# Fitting a minibinder to the helix and strand of DPH5

The binder covered a patch of DPH5 from Onchocercidae formed by one face of a helix, a neighbouring strand and the loops around them. All structures and binding outcomes here came from computation, and none was measured.

Target sequence: MTCSEAAKQLLEIADRIAKDRMEPAYMPSTECVALARIGWNDQKIVFCSLKALCDVDMGPPLHSLIIPGDLHPMELDFLKSFPAS

Starting binder, 68 residues: NSSKKVKRRWIVVLPSDDPNDPSFLQLIIDIDEDGEEITRLYKVRNADPRYVDEGPESPLEILRNYLQ

Structure prediction before any mutation:
């Protein structure tokens, strides 16, 4: 599993839910945190939209992904320091 | 007292615990207006989410260990 592949599948699910006239849990503009190799020398953290994440390469495993809920302003500022590009 | 009803949602995507399994886990954590946590776990393969009645491990425990 890669973050980009997971993002693509999540957006397919959301699109299907919306077409069934139900409320999806996320949309292409939803911001998320992509994580790779946390705790290792080459760890990577990217904060971007789900749409943007579809085109991001997080490198070698292990990948994970978080769509955060309610964030304190300081947490949001910290995450903004990890742009996709 | 007036209260603001807020539904908050966190979503965590984790790799499968089986390296031969191409699927991933999707954990949805909802916090209702009373502060109660409702957790739902899905296994996703080829953009097809399947609700998991019983997982091999607690998704929240997996997340906690990953973040340590």
């Amino acid at each position: 599993m890669t973050c980009s592949e997971a993002a693509k599948q999540l957006l397919e699910i959301a699109d299907r839910i919306a077409k069934d006239r139900m409320e999806p849990a996320y949309m292409p503009s939803t911001e998320c945190v992509a994580l790779a190799r946390i705790g290792w020398n080459d760890q990577k953290i990217v904060f971007c939209s789900l749409k943007a994440l579809c085109d991001v390469d997080m490198g070698p495993p292990l990948h994970s992904l978080i769509i955060p809920g309610d964030l304190h302003p300081m947490e949001l500022d910290f995450l903004k320091s990890f742009p996709a590009s | 007292n007036s209260s603001k009803k807020v539904k908050r949602r966190w979503i965590v995507v984790l790799p499968s615990d089986d390296p031969n399994d191409p699927s991933f886990l999707q954990l949805i954590i909802d916090i209702d207006e009373d502060g109660e946590e409702i957790t739902r776990l899905y296994k996703v393969r080829n953009a097809d989410p399947r609700y998991v009645d019983e997982g091999p491990e607690s998704p929240l425990e997996i997340l906690r260990n990953y973040l340590q």

The target's helix presented Ala6, Gln9, Leu10, Glu12, Ile13 and Arg16, while its strand ran from His63 to Ile67 and led into a loop through Leu71. Each candidate was made from, and compared with, the best design so far, the incumbent.

## 1. F24M

Binder Phe24, on the second strand, lay against target Met1, Ala6, Gln9 and Leu10. F24M was predicted to harm binding, and the starting design stayed. Methionine kept the other partners but lost Gln9, and new contacts from binder Ser16 and Asp17 did not compensate. A flexible chain probably filled this site less well than a flat ring.

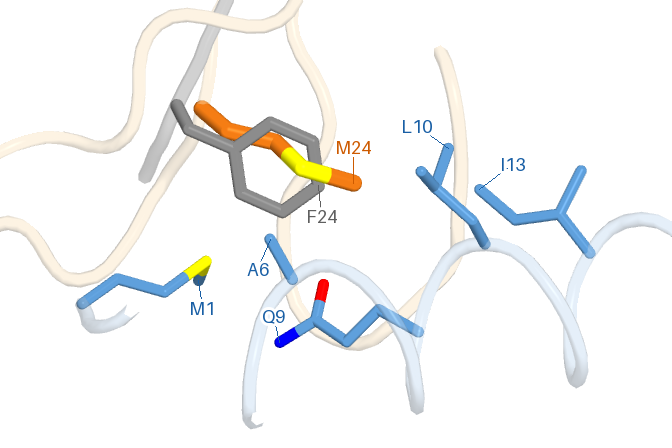
F24M by target Met1, Ala6, Gln9 and Leu10, with the old side chain gray, the new one orange and target residues blue. Dashes in these pictures mark polar contacts in a single prediction; a bond that most other predictions lack is treated as absent in the text.

## 2. F24Y and R45K

Binder Phe24 became tyrosine, while Arg45, which grazed target Gln9 from the third strand, became lysine. This candidate was expected to bind far less tightly and was dropped. No reliable complex emerged. Burying a hydroxyl may have been costly, but the lysine could also have been responsible.

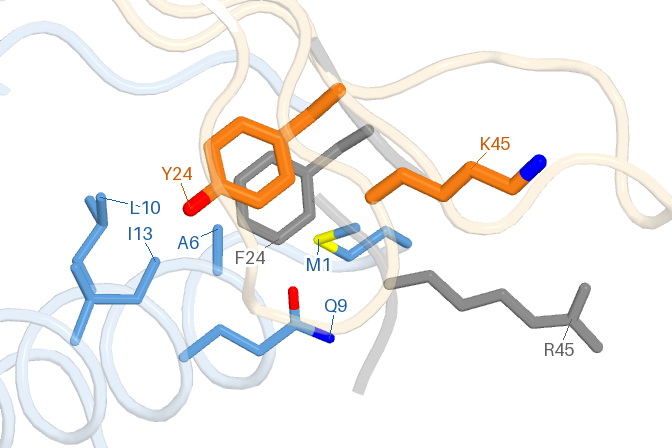
F24Y and R45K near target Ala6, Gln9 and Leu10.

## 3. Q26N

Binder Gln26, on the second strand, only brushed target Leu10 and Tyr26. Shortening it to asparagine deserved attention because it severely impaired predicted binding, leaving the incumbent in place. The model found no convincing placement. Such light contacts hardly explained this, though asparagine's poor fit to strands might.

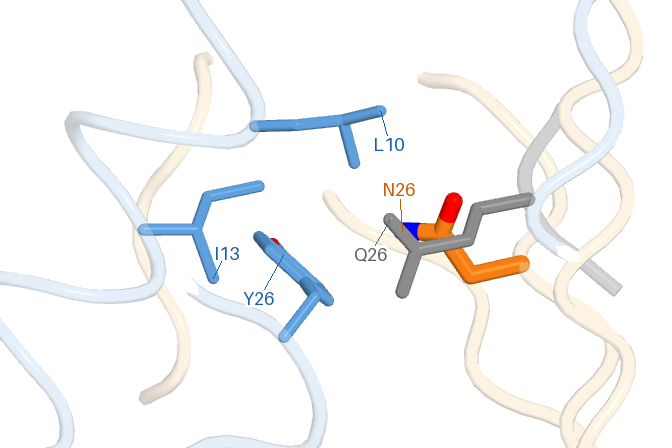
Q26N near target Leu10, Ile13 and Tyr26.

## 4. V13I and Q26D

Binder Val13, on the first strand, rested on target Leu65 and shared a backbone hydrogen bond with it. V13I came with Q26D, at the lightly engaged glutamine. Predicted binding was far worse than the incumbent's, and both were discarded. The docking was uncertain. Aspartate resembles asparagine in length, so Q26D alone might have sufficed, leaving isoleucine unjudged.

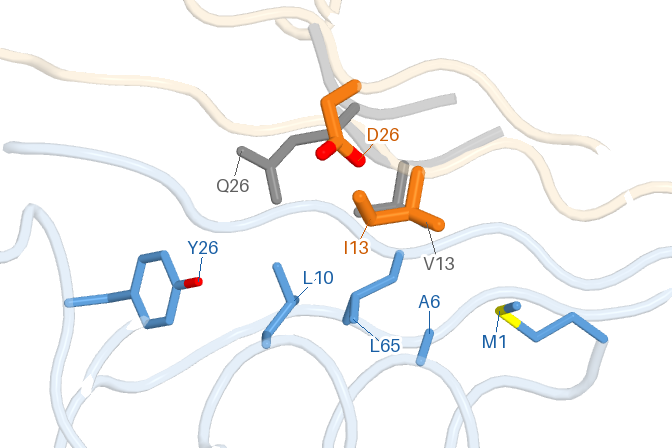
V13I and Q26D near target Leu10, Tyr26 and Leu65.

## 5. I11Y and Y66L

Binder Ile11 contacted target Tyr26 and Ile67, pairing backbones with the latter, and the binder's helical Tyr66 touched target Ser64. With I11Y and Y66L in place, computed binding fell steeply, and neither was kept. No dependable pose remained. A bulky ring could have disturbed the strand pairing, although the two effects were inseparable.

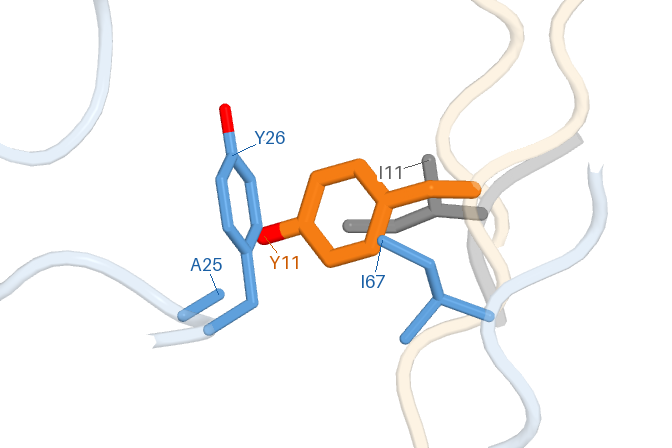
I11Y beside target Ala25, Tyr26 and Ile67.

## 6. A47D and D48L

Binder Ala47, in a loop, hydrogen-bonded through its backbone to target Gln9 and Arg16 and lay against Gln9 and Glu12. Binder Asp48 grazed target Arg16. A47D with D48L compared unfavourably with the incumbent in predicted binding and was set aside.

Asp47 kept the Arg16 bond but lost the Gln9 bond and the Glu12 contact, while Leu48 remained peripheral. Repulsion from target Glu12 was plausible, as was the loss of Asp48's charge near Arg16.

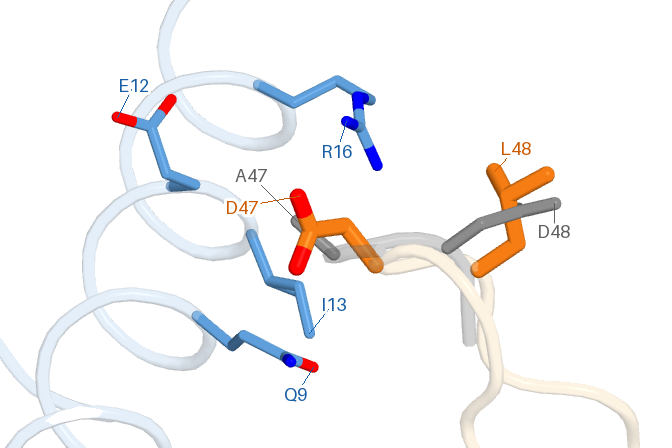
A47D and D48L by target Gln9, Glu12 and Arg16.

## 7. V13T

Binder Val13, the partner of target Leu65, became threonine. The substitution was very harmful to predicted binding and was rejected. The complex could not be placed with confidence. Threonine has nearly valine's shape, so the likely problem was a hydroxyl in greasy surroundings.

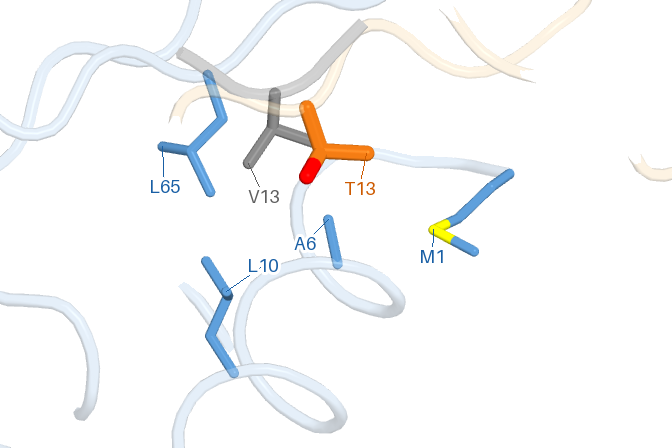
V13T among target Met1, Ala6, Leu10 and Leu65.

## 8. R9P and S16P

Two binder loop residues became proline: Arg9, which touched target Ala25, and Ser16, which had no steady partner. This candidate was expected to bind more tightly and became the incumbent.

Pro9 kept Ala25, and Pro16 stayed uninvolved. Binder Arg8 gained a backbone hydrogen bond with target Asp70, and binder Trp10 and Leu67 reached target Leu79 and Phe82, respectively. Stiffening the loops flanking the first strand may have helped, though neither proline was tested alone.

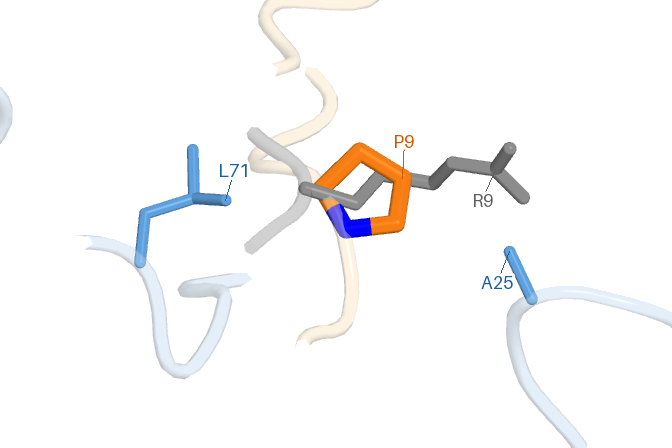
R9P near target Ala25 and Leu71, with the old binder laid onto the new pose.

## 9. Q26M

Binder Gln26, at the edge of target Leu10 and Tyr26, became methionine. The result was informative because predicted binding scarcely moved, so glutamine stayed. Methionine still brushed Leu10, and binder Leu63 and Leu67 gained contacts with target Ile66 and Ile38, respectively. Taken with Q26N and Q26D, this suggested that length or strand preference mattered more than polarity.

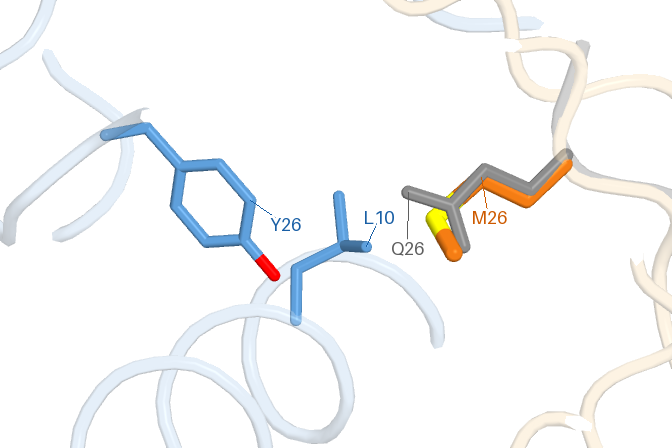
Q26M beside target Leu10 and Tyr26.

## 10. A47K and P49V

Binder Ala47, bonded to target Gln9 and Arg16, became lysine, and Pro49, resting on target Ile13, became valine. Computed binding was far below the incumbent's, and the pair was abandoned. There was no trustworthy pose. Lysine may have crowded the target helix, or removing proline may have loosened this segment.

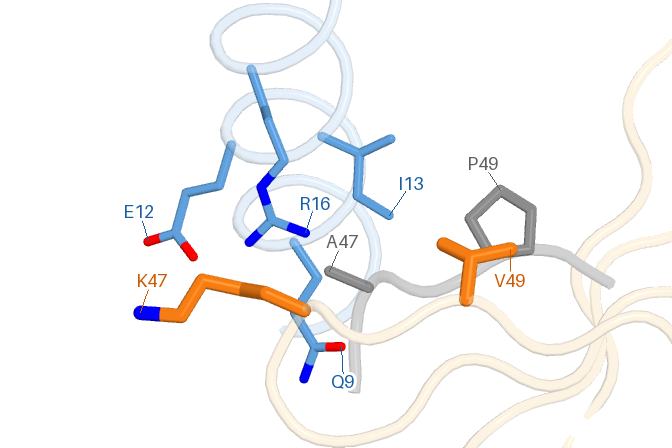
A47K and P49V along target Gln9, Glu12, Ile13 and Arg16.

## 11. W10T and P15W

Binder Trp10, on the first strand, spread across target Ile66, Pro68, Gly69, Leu71, Leu76 and Leu79 and hydrogen-bonded to the Gly69 backbone. The binder's loop residue Pro15 touched target Met1 and Leu62. With W10T and P15W, predicted binding dropped sharply, and the incumbent stood.

Thr10 retained only Pro68 and the Gly69 bond. Trp15 reached target Met1, Thr2, Cys3, Ala6, His63 and Ser64, but binder Asn46 lost a bond to target Gln9. Uncovering the hydrophobic patch at position 10 probably hurt, and Trp15 may have added to the cost.

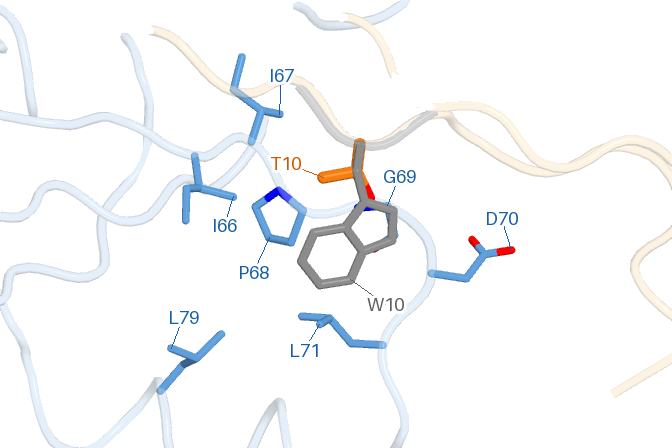
W10T by target Ile66, Pro68, Gly69, Leu71 and Leu79.

## 12. W10I

Binder Trp10, covering that same patch, was next replaced by isoleucine alone. W10I ranked far behind the incumbent in modelled binding and was not retained. No credible docking resulted. As with threonine, a small branched side chain seemed unable to replace the broad indole, even when hydrophobic.

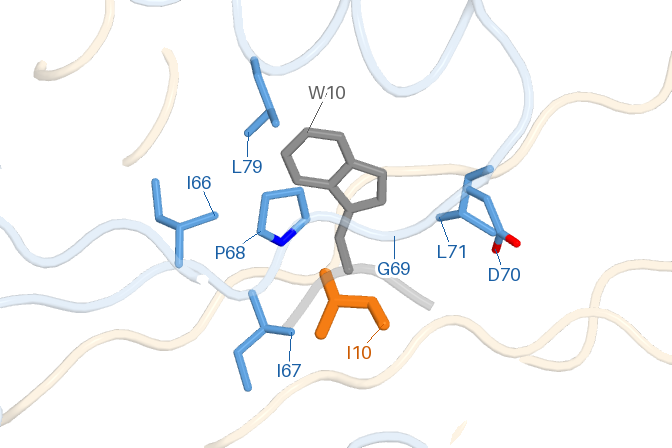
W10I near target Ile66, Pro68 and Leu71, with the variant laid onto the earlier design's pose.

## 13. I31Y

Binder Ile31, on the second strand, just reached target Leu71. I31Y benefited predicted binding and was carried forward. Tyrosine made no steady target contact. Binder Arg8 gained target Gly69, while the contacts gained with the prolines disappeared, so the interface offered no clear explanation.

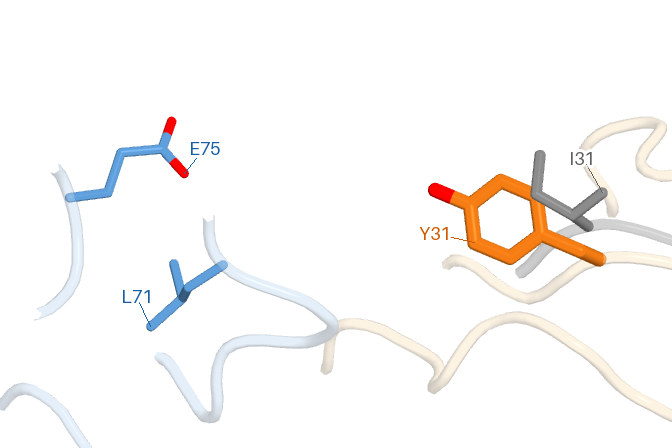
I31Y near target Leu71 and Glu75.

## 14. V13S and L14N

Binder Val13 now touched target Met1 as well as Leu65, and binder Leu14 skimmed target Met1 and Ser64. After V13S and L14N, the binder was expected to hold far less tightly, and both were dropped. Its position became uncertain. The result echoed V13T, although asparagine might also have weakened the strand.

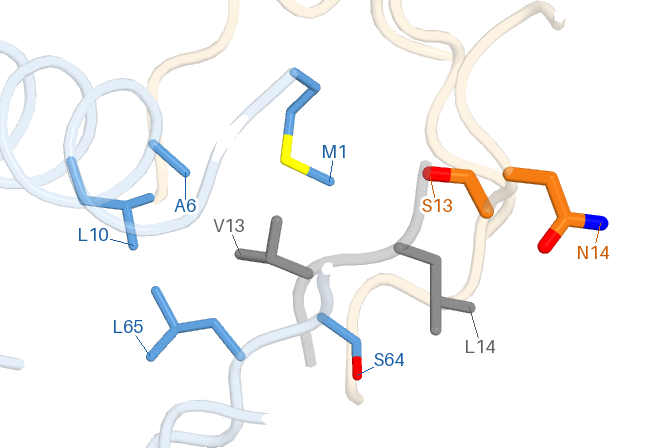
V13S and L14N near target Met1, Ser64 and Leu65, with the variant laid onto the earlier design's pose.

## 15. P15F

Binder Pro15, against target Met1 and Leu62, became phenylalanine. The substitution was instructive because it impaired predicted binding, so proline stayed. The ring reached target Met1, Thr2, Cys3, Ala6, His63 and Ser64 but left Leu62. Binder Val13 lost target Met1, and binder Asn46 lost its bond to target Gln9. The added bulk perhaps shifted the binder.

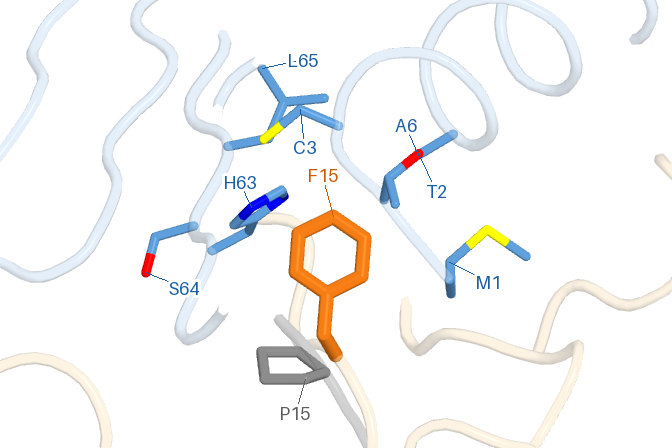
P15F among target Met1, Thr2, Cys3, Ala6, His63 and Ser64.

## 16. Y51L

Binder Tyr51, on the fourth strand, had no lasting target contact. Predicted binding after Y51L was far better than the incumbent's, and this candidate took over. Leucine also stayed clear of the target, and binder Val13 lost target Met1. The contacts did not explain the gain, which may have arisen within the binder's fold.

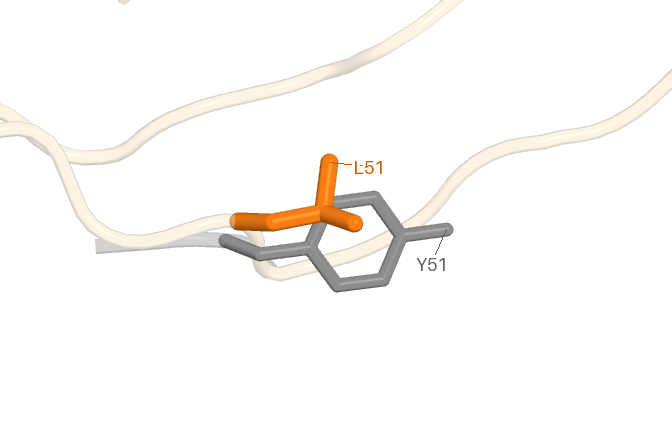
Y51L, with no target residue close enough to be drawn.

## 17. K43D and P49E

Binder Lys43, on the third strand, had no steady partner, while Pro49 sat on target Ile13. With K43D and P49E, computed binding fell heavily, and neither was adopted. Asp43 stayed uninvolved and Glu49 still touched Ile13. A charge against that hydrophobic residue, lost rigidity or the charge reversal at position 43 could each have contributed.

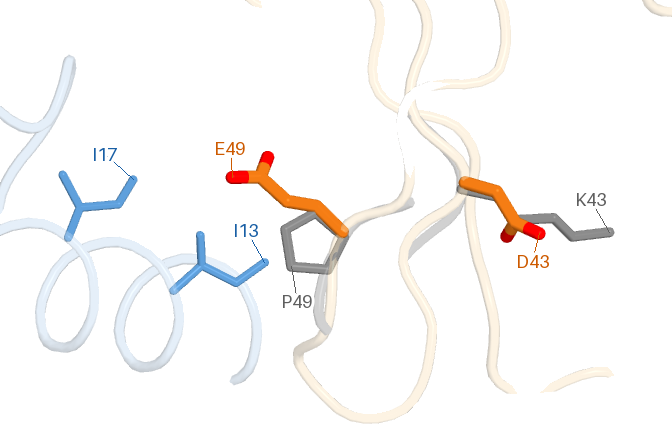
P49E and K43D with target Ile13 and Ile17, the old binder laid onto the new pose.

## 18. P15L

Binder Pro15, beside target Met1 and Leu62, became leucine. P15L trailed the incumbent in predicted binding and was left out. Leucine touched target Met1, Thr2, Cys3 and His63 but, like both aromatic replacements, lost Leu62. Proline's compact, constrained ring seemed to matter more than added reach.

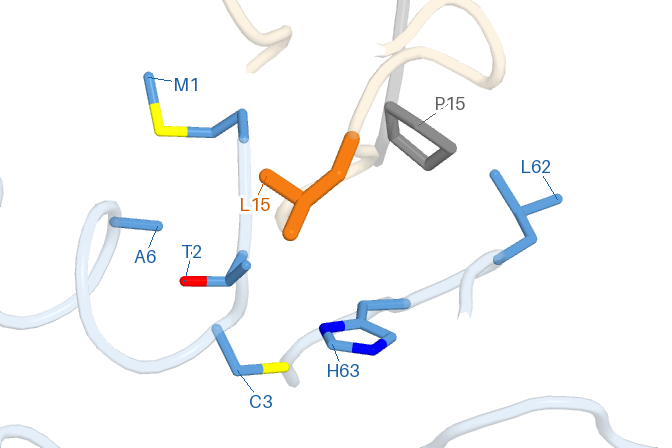
P15L among target Met1, Thr2, Cys3, Leu62 and His63.

## What the target wanted

The best design was candidate 16, carrying R9P, S16P, I31Y and Y51L. It had a confidently modelled interface and was predicted to bind far better than the start.

Final sequence: NSSKKVKRPWIVVLPPDDPNDPSFLQLIIDYDEDGEEITRLYKVRNADPRLVDEGPESPLEILRNYLQ

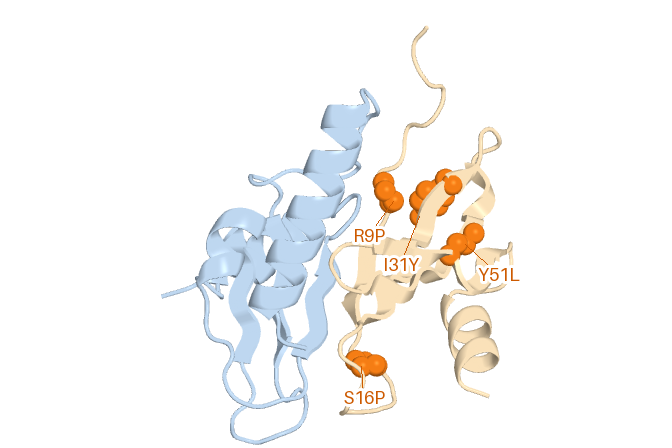
The final complex, with the target pale blue, the binder pale orange and side chains that differ from the start as orange spheres.

The predictions favoured keeping the starting interface, with binder Ile11 and Val13 pairing backbones with target Ile67 and Leu65. They preferred a hydrophobic residue at binder position 13, a broad tryptophan at 10 over target Ile66 to Leu71, phenylalanine at 24 against the target helix, and proline at 15 by target Met1 and Leu62. Binder Ala47 and Pro49 also seemed worth keeping against the helix, although they were only changed in paired substitutions.

The predictions disfavoured shrinking binder position 10, enlarging 15, adding polarity at 13 or placing a short polar residue at 26, and more tentatively, charges at 47 and 49. The predicted gains came from loop prolines and from positions with little or no target contact, which suggested preserving the binding face and refining the scaffold around it.